Client: What is the target, and where does the binder sit?

Consultant: It is an HTH cro/C1-type domain-containing protein from Gordonia, possibly just one domain of it. The binder, a 78-residue minibinder, lays two helices across a largely hydrophobic surface edged by loops. All structures and outcomes here are computed, not measured.

Client: Here is the target: MVVIGAFRRDPELVKNSQAEVLLAKQLGLEIARRRHAKNWSQQKLAEAIGRTPNHVQNLESGLSDRNKRTLANPRLDTLIALSKALDVPLPEFIESVLAGVPGTD

And here is the starting binder: SDFFEFEDIDELEAFVRRLMYIIVMGKADMFFNGELDDEEARKAIKRLLKVLLRLLDEYVEMKEEEEREEAREEEEEN

Predicted starting complex, target first:
């Protein structure tokens, strides 16, 4: 696949865990940024998306479980709920998350 | 002629999630390997991002239709 070949110098540098870490971190930062822009607590956001405050706290930290240090990997239905609660269309929300990953525009 | 055809929402979700990871892997690879001025790689990532954004819109539309169908079924039970 051309995309894979064009982006790889060392297969170990493109392991799923590296991409997962970057995506989880940027998602968490974007959630927190938009929540703060609305002056919402984590509890308020949790209520808006039908989840627990602990779940929101984990998402914003990039984790699914702080004790195990497992990376956050929410399903798209959770991402849709977040976009609706944060008043941003899903494609714009995801574009903002991806724009935070270092690299090209 | 349409390159991306999806029969169900689970297939679309799987493709969307993989596409997000491919874009992130591509950006990370360019950044950590010092290849940020690779114009062909940059163009490829931009094309993939445009595809991703269209597919995210399609996913939302399919989810909303699914929810409307469930609401109609629930109303019929009452």

In the first trial, does R17G/L52V make the binder bind better?

Consultant: No, predicted binding is far worse. Binder R17, in the first helix, hydrogen-bonds to target N73 and the P74 backbone, while L52, in the second, grazes target I94 and L98. Glycine removes a side chain and can loosen a helix. The variant has no reliable pose, so the cause is uncertain. The start remains the running best.

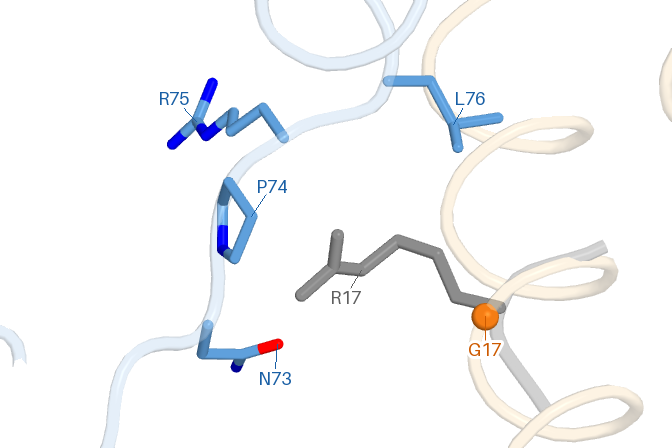
R17G overlaid on the earlier pose near target N73 and P74, with the old side chain gray, the new orange and target residues blue. Here and below, any dashes link polar atoms that lie close in one sampled model; a bond that most other predictions lack is treated as absent in the text.

Client: If the binder carried A28G/F32W, would binding get stronger?

Consultant: No, it is predicted to weaken sharply. Binder A28 brushes target L22 and P102, and F32 rests on target Q18. Glycine's flexibility or tryptophan's bulk could be responsible, but no dependable pose emerges.

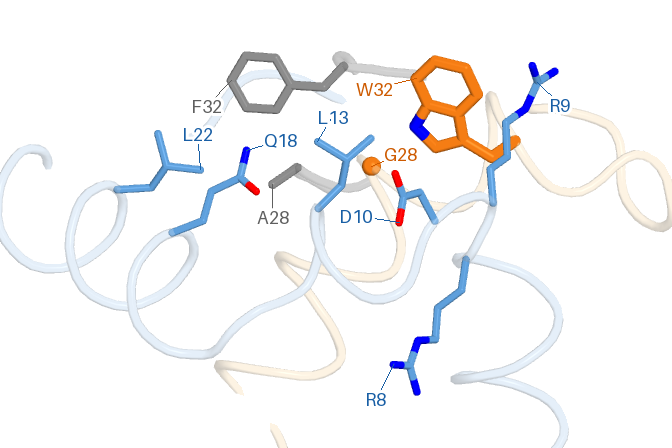
A28G/F32W overlaid on the earlier pose near target Q18 and L22.

Client: Does E35K/Y59I weaken the interaction?

Consultant: Yes, greatly, in the prediction, and the binder's placement becomes uncertain. Binder E35 is a loop residue without lasting contact, but Y59 covers target L76 and I80. Isoleucine may not replace that broad ring.

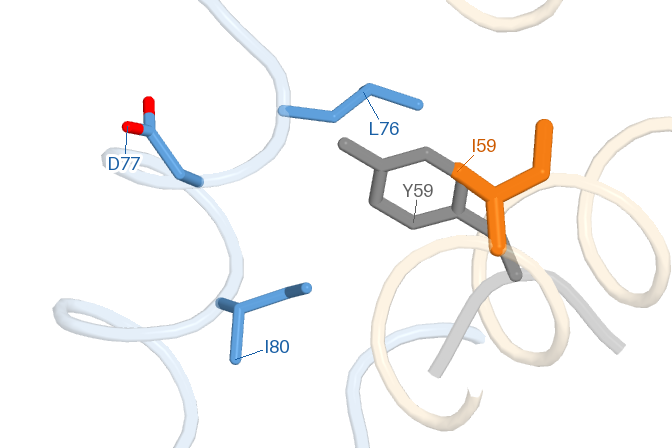
Y59I overlaid on the earlier pose near target L76 and I80.

Client: Does M30L/K63R improve binding?

Consultant: No, predicted binding stays about the same. Binder R63 trades lysine's contact with target I80 for a salt bridge to target D77. L30 loses methionine's contact with target T104, while binder K27 gains target P102. These shifts may cancel, and neither mutation is kept.

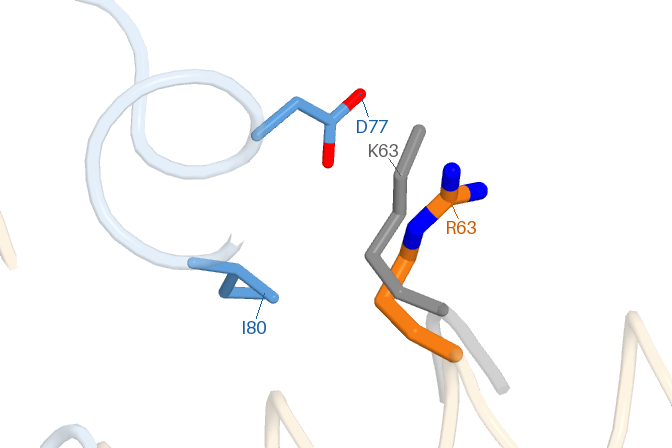
K63R beside target D77 and I80.

Client: Would R42A/Y59K strengthen it?

Consultant: No, modelled binding falls steeply, with no trustworthy pose. Binder R42 loses the long side chain that lies against target T104. Lysine at 59 would bring a charge to target L76 and I80, plausibly a poor match.

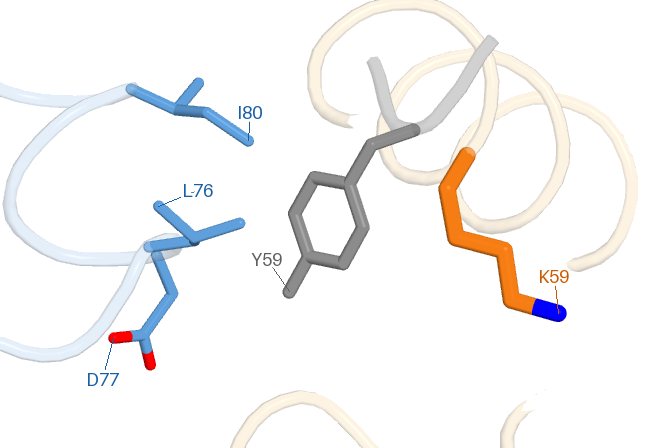
Y59K overlaid on the earlier pose near target L76 and I80.

Client: Does R17Y/A44V weaken the interaction?

Consultant: No, it is predicted to be essentially unaffected. Binder Y17 keeps the hydrogen bond to the target P74 backbone, loses the one to N73 and leans on L76. V44 loses alanine's faint contact with target V3. Arginine thus seems replaceable at 17 by another large hydrogen-bonding residue, but the start stays the running best.

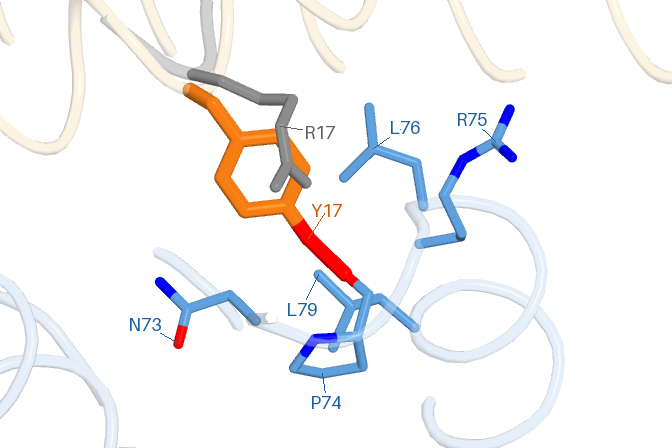
R17Y beside target N73, P74 and L76.

Client: Does K63W/E64Q make it bind better?

Consultant: No, computed binding is much worse. Binder K63 lies against target I80, and E64 has no consistent partner. Tryptophan may be too large, or the lost charges may matter; without a credible pose, that stays open.

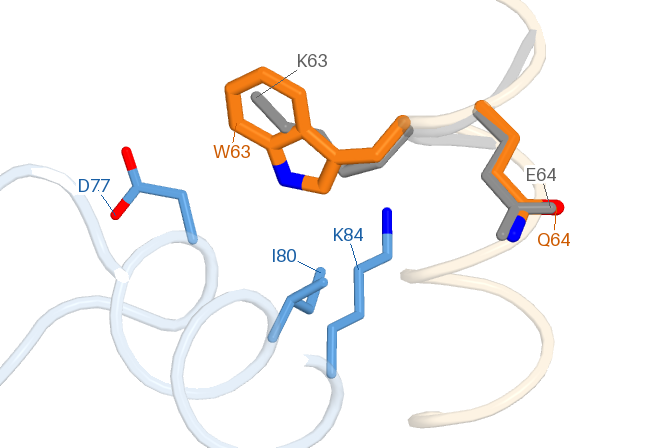
K63W/E64Q overlaid on the earlier pose near target D77, I80 and K84.

Client: With M30I/E67R, would binding get stronger?

Consultant: No, it is expected to weaken greatly, and no firm pose results. Binder M30 touches target T104, and E67 skims target K84. Isoleucine branches near the backbone and may fit less well than methionine or leucine, but these light contacts don't explain such a drop.

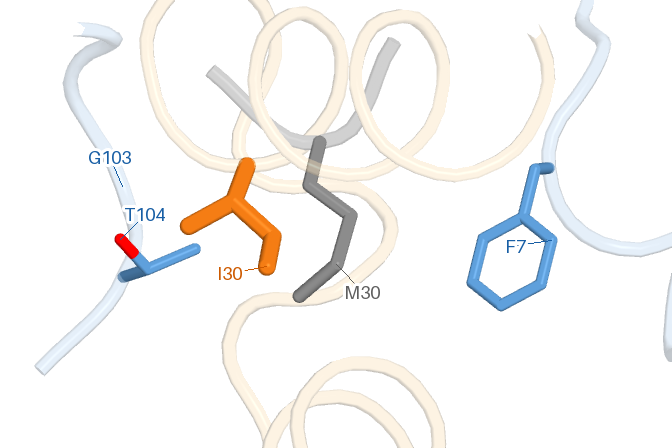
M30I beside target G103 and T104.

Client: Does F32V/L56Q weaken the interaction?

Consultant: Yes, severely, by prediction, leaving the pose unresolved. Binder L56 nestles among target L90, P91 and I94, where a polar glutamine would probably be costly to bury. Valine also removes the F32 ring that meets target Q18.

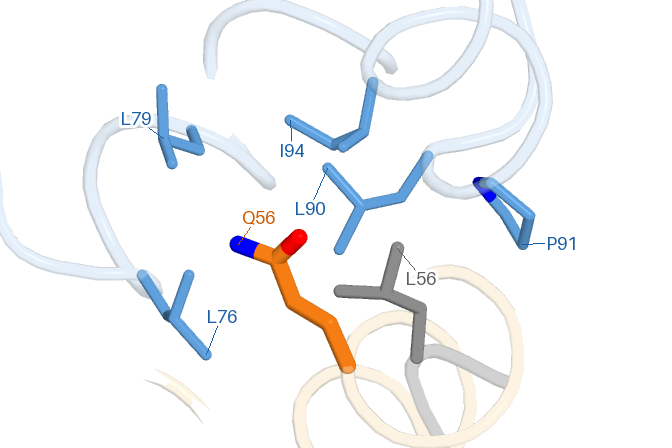
L56Q overlaid on the earlier pose near target L90, P91 and I94.

Client: Does E35L/D57V improve binding?

Consultant: No, predicted binding is far poorer, with no convincing placement. Both replace acids with hydrophobic side chains, but binder E35 has no stable partner and D57 only grazes target P91. The contacts don't account for this.

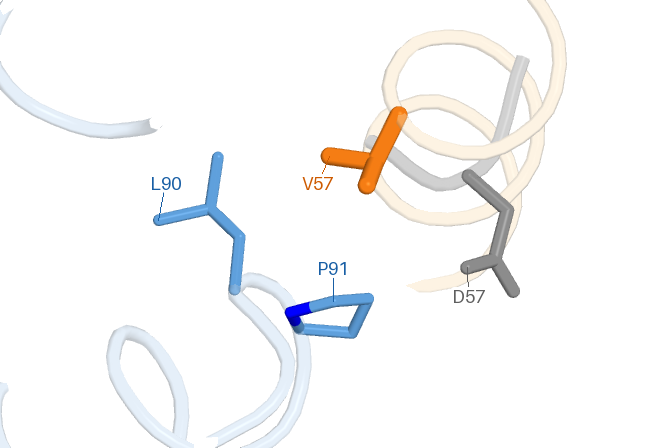
D57V beside target L90 and P91.

Client: Would binding strengthen with R42N/E64W?

Consultant: No, it weakens heavily in the model, and the pose is undetermined. Asparagine may be too short to preserve binder R42's contact with target T104. Tryptophan at 64 adds bulk where glutamate has no regular contact.

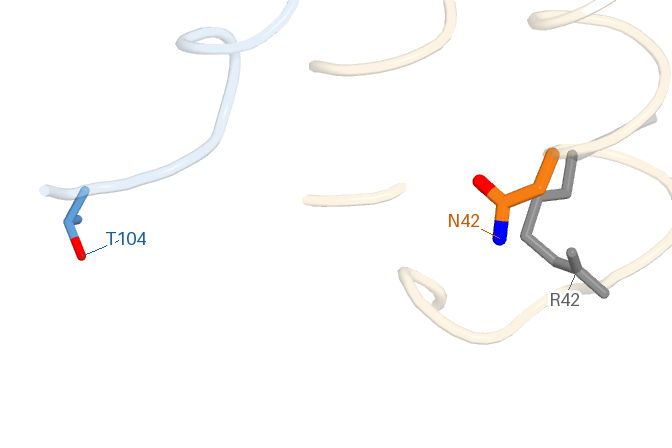
R42N beside target T104.

Client: Does L52P/L53V weaken the interaction?

Consultant: Yes, the predicted loss is large, with no reliable pose. Binder L52 brushes target I94 and L98, and L53 rests on target P91 and E95. Proline likely disrupts the second helix, and valine shortens the reach at 53.

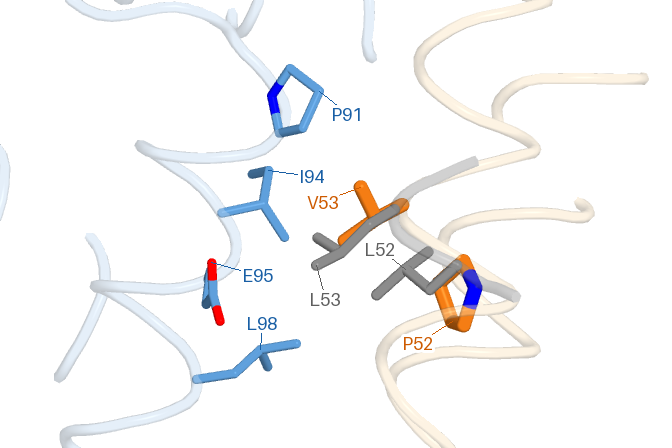
L52P/L53V overlaid on the earlier pose near target P91, I94, E95 and L98.

Client: Does E13Q/L48I make it bind better?

Consultant: No, modelled binding is much worse, and placement is unclear. Binder E13 lies against target L76 and hydrogen-bonds to its backbone, while L48 meets target V3. Neutral glutamine may accept that bond less well, though L48I could also contribute.

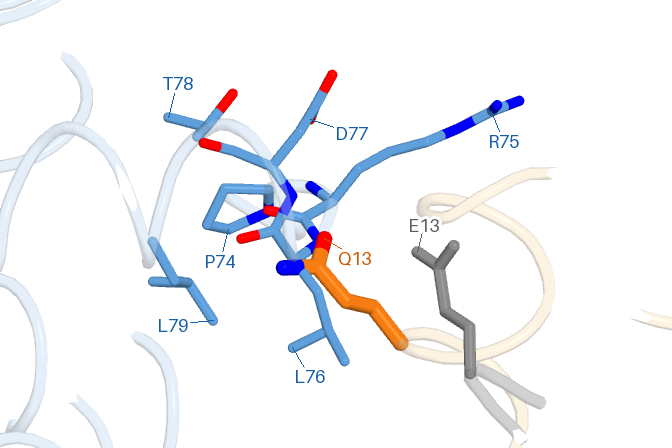
E13Q overlaid on the earlier pose near target R75, L76 and D77.

Client: If it carried E13I/D38N, would binding get stronger?

Consultant: No, it is predicted to weaken drastically, again without a dependable pose. Isoleucine's side chain cannot hydrogen-bond to the target L76 backbone, and binder D38, in the loop, has no lasting contact. Both trials at 13 suggest the carboxylate matters, though neither isolates it.

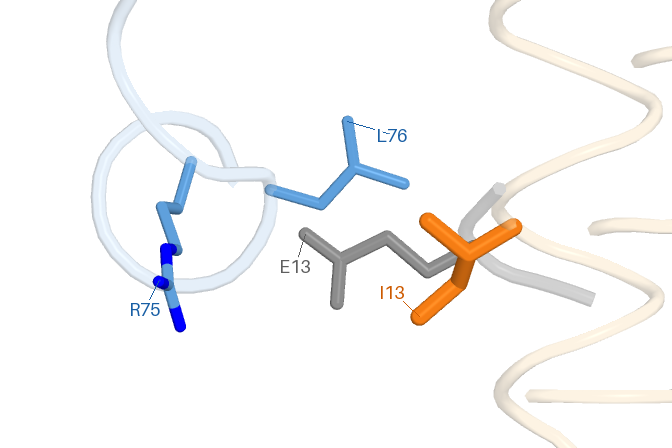
E13I overlaid on the earlier pose near target R75 and L76.

Client: Does L36P/Y59W weaken the interaction?

Consultant: Yes, it weakens in the prediction. Binder W59 keeps target L76 and I80 and adds D77, suggesting that a ring preserves this packing. In the binder's loop, P36 loses leucine's contact with target G103. Binder K27 gains target P102 and a hydrogen bond to T104, yet the added contacts bring no advantage.

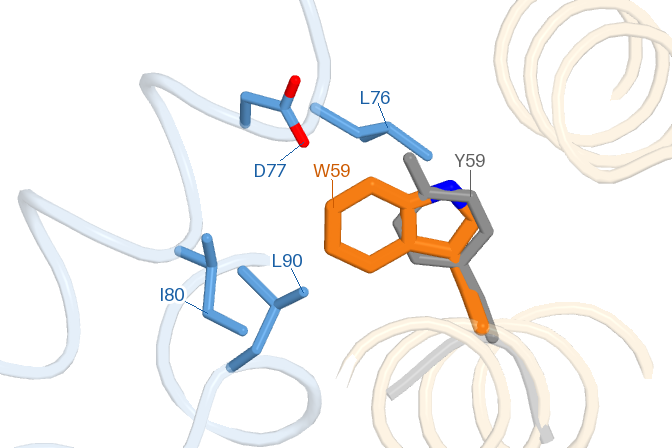
Y59W beside target L76, D77 and I80, with the old binder overlaid on the new pose.

Client: Does N33M/V60A improve binding?

Consultant: No, computed binding is far worse. Binder V60 fits against target I80 and L90, which alanine scarcely reaches, probably leaving a gap. M33 also loses asparagine's contact with target R9. Binder D29 gains a salt bridge to target K15, and binder D57 settles against target P91, but these apparently don't compensate.

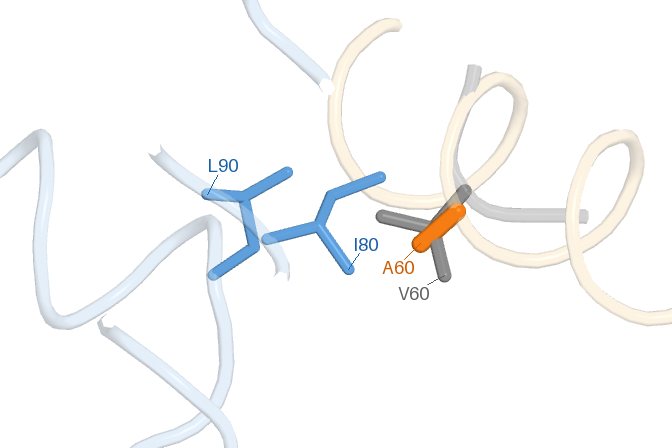
V60A beside target I80 and L90.

Client: Would L36M/K46Y strengthen binding?

Consultant: No, it is expected to weaken sharply, with no credible pose. Binder L36 touches target G103, and K46 just reaches target D105. Tyrosine removes a positive charge near that acidic end, which may matter. The start is still the running best.

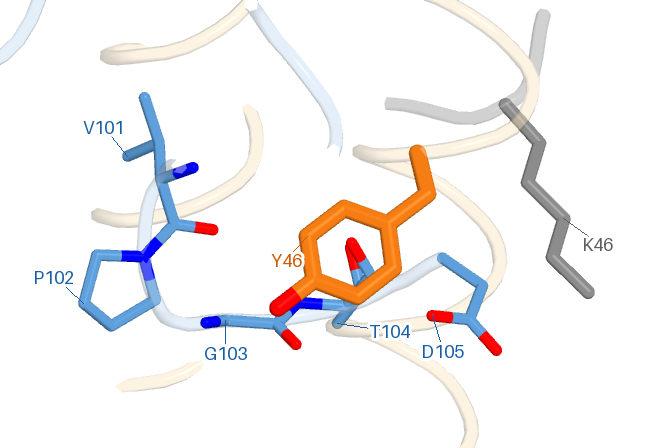
K46Y overlaid on the earlier pose near target G103, T104 and D105.

Client: Does K63F/E67R weaken the interaction?

Consultant: No, the predicted interaction tightens. Binder F63 covers target D77 as well as I80, and binder E64 gains a salt bridge to target K84, although R67 puts a like charge near that lysine. Phenylalanine may offer a flat hydrophobic face without tryptophan's bulk. E67R also appears in the much poorer M30I/E67R, but its own effect is never isolated. Both mutations enter the new running best.

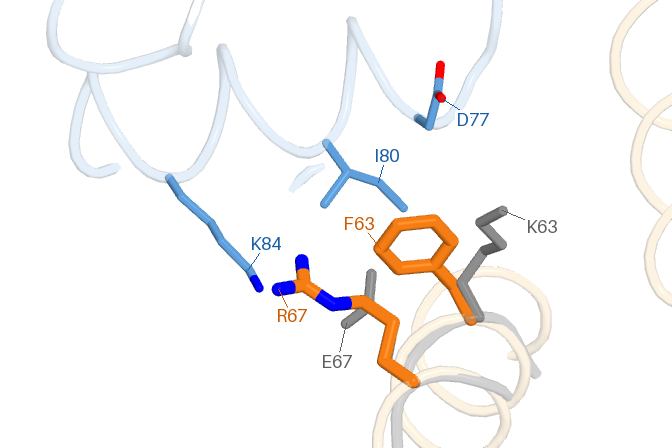
K63F/E67R beside target D77, I80 and K84.

Client: Added to that, does D29T/F31A make it bind better?

Consultant: Yes, predicted binding goes up. Binder D29 has no persistent contact in the running best, whereas T29 rests on target L13 and hydrogen-bonds to the V14 backbone. Threonine's methyl and hydroxyl suit both roles. A31 still touches target P102, and its smaller size may let the helix settle closer. Binder I23, V24 and A28 gain contacts with target L98, L22 and V14, respectively, and binder R67 no longer crowds target K84. The two mutations share the credit, and both are kept.

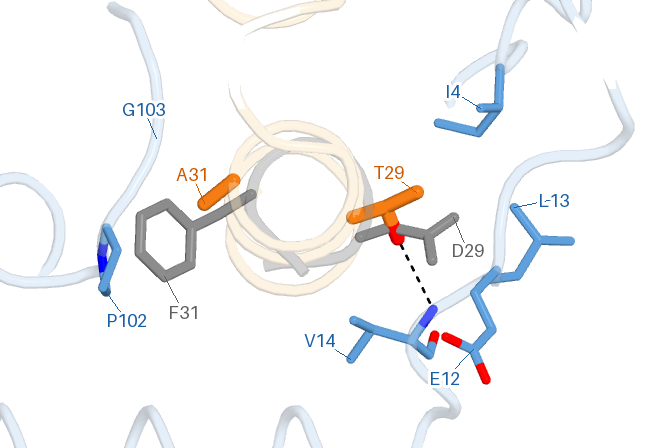
D29T/F31A beside target L13, V14 and P102, with the old binder overlaid on the new pose.

Client: Which design is best overall?

Consultant: The one carrying D29T/F31A/K63F/E67R, with a confidently modelled interface and far better predicted binding than the start: SDFFEFEDIDELEAFVRRLMYIIVMGKATMAFNGELDDEEARKAIKRLLKVLLRLLDEYVEMFEEERREEAREEEEEN

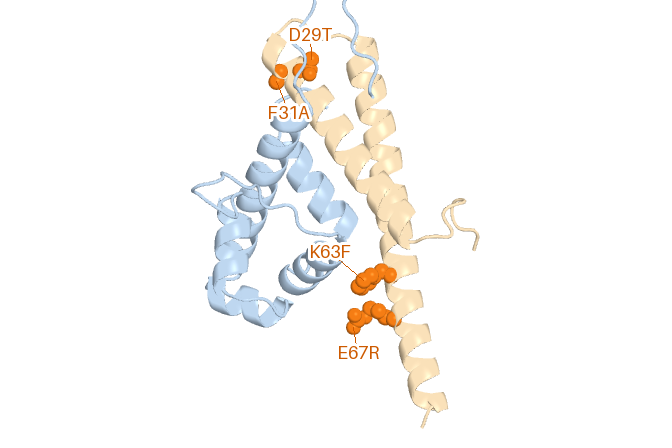
The final complex, with the target pale blue, the binder pale orange and side chains differing from the start as orange spheres.

Client: So what does this target want from a binder?

Consultant: The predictions favor hydrophobic cover over target L76, I80, L90, P91 and I94, supplied by binder V16, M20, L53, L56 and V60, with rings at Y59 and F63. Binder Y21 and V24 cover the patch around target L23.

Around those patches, they favor side chains that hydrogen-bond to the target's backbone: binder E13 to target L76, arginine or tyrosine at 17 to target P74, K27 to target L98 and V101, and T29 to target V14. Binder K27, R42 and K46 meet the acidic target D105, binder E64 pairs with target K84, and a small residue suffices at binder 31.

They disfavor smaller or polar residues in the hydrophobic patch, glycine or proline in the helices, and replacing binder E13. Since mutations always come in pairs, each single-position preference is an inference.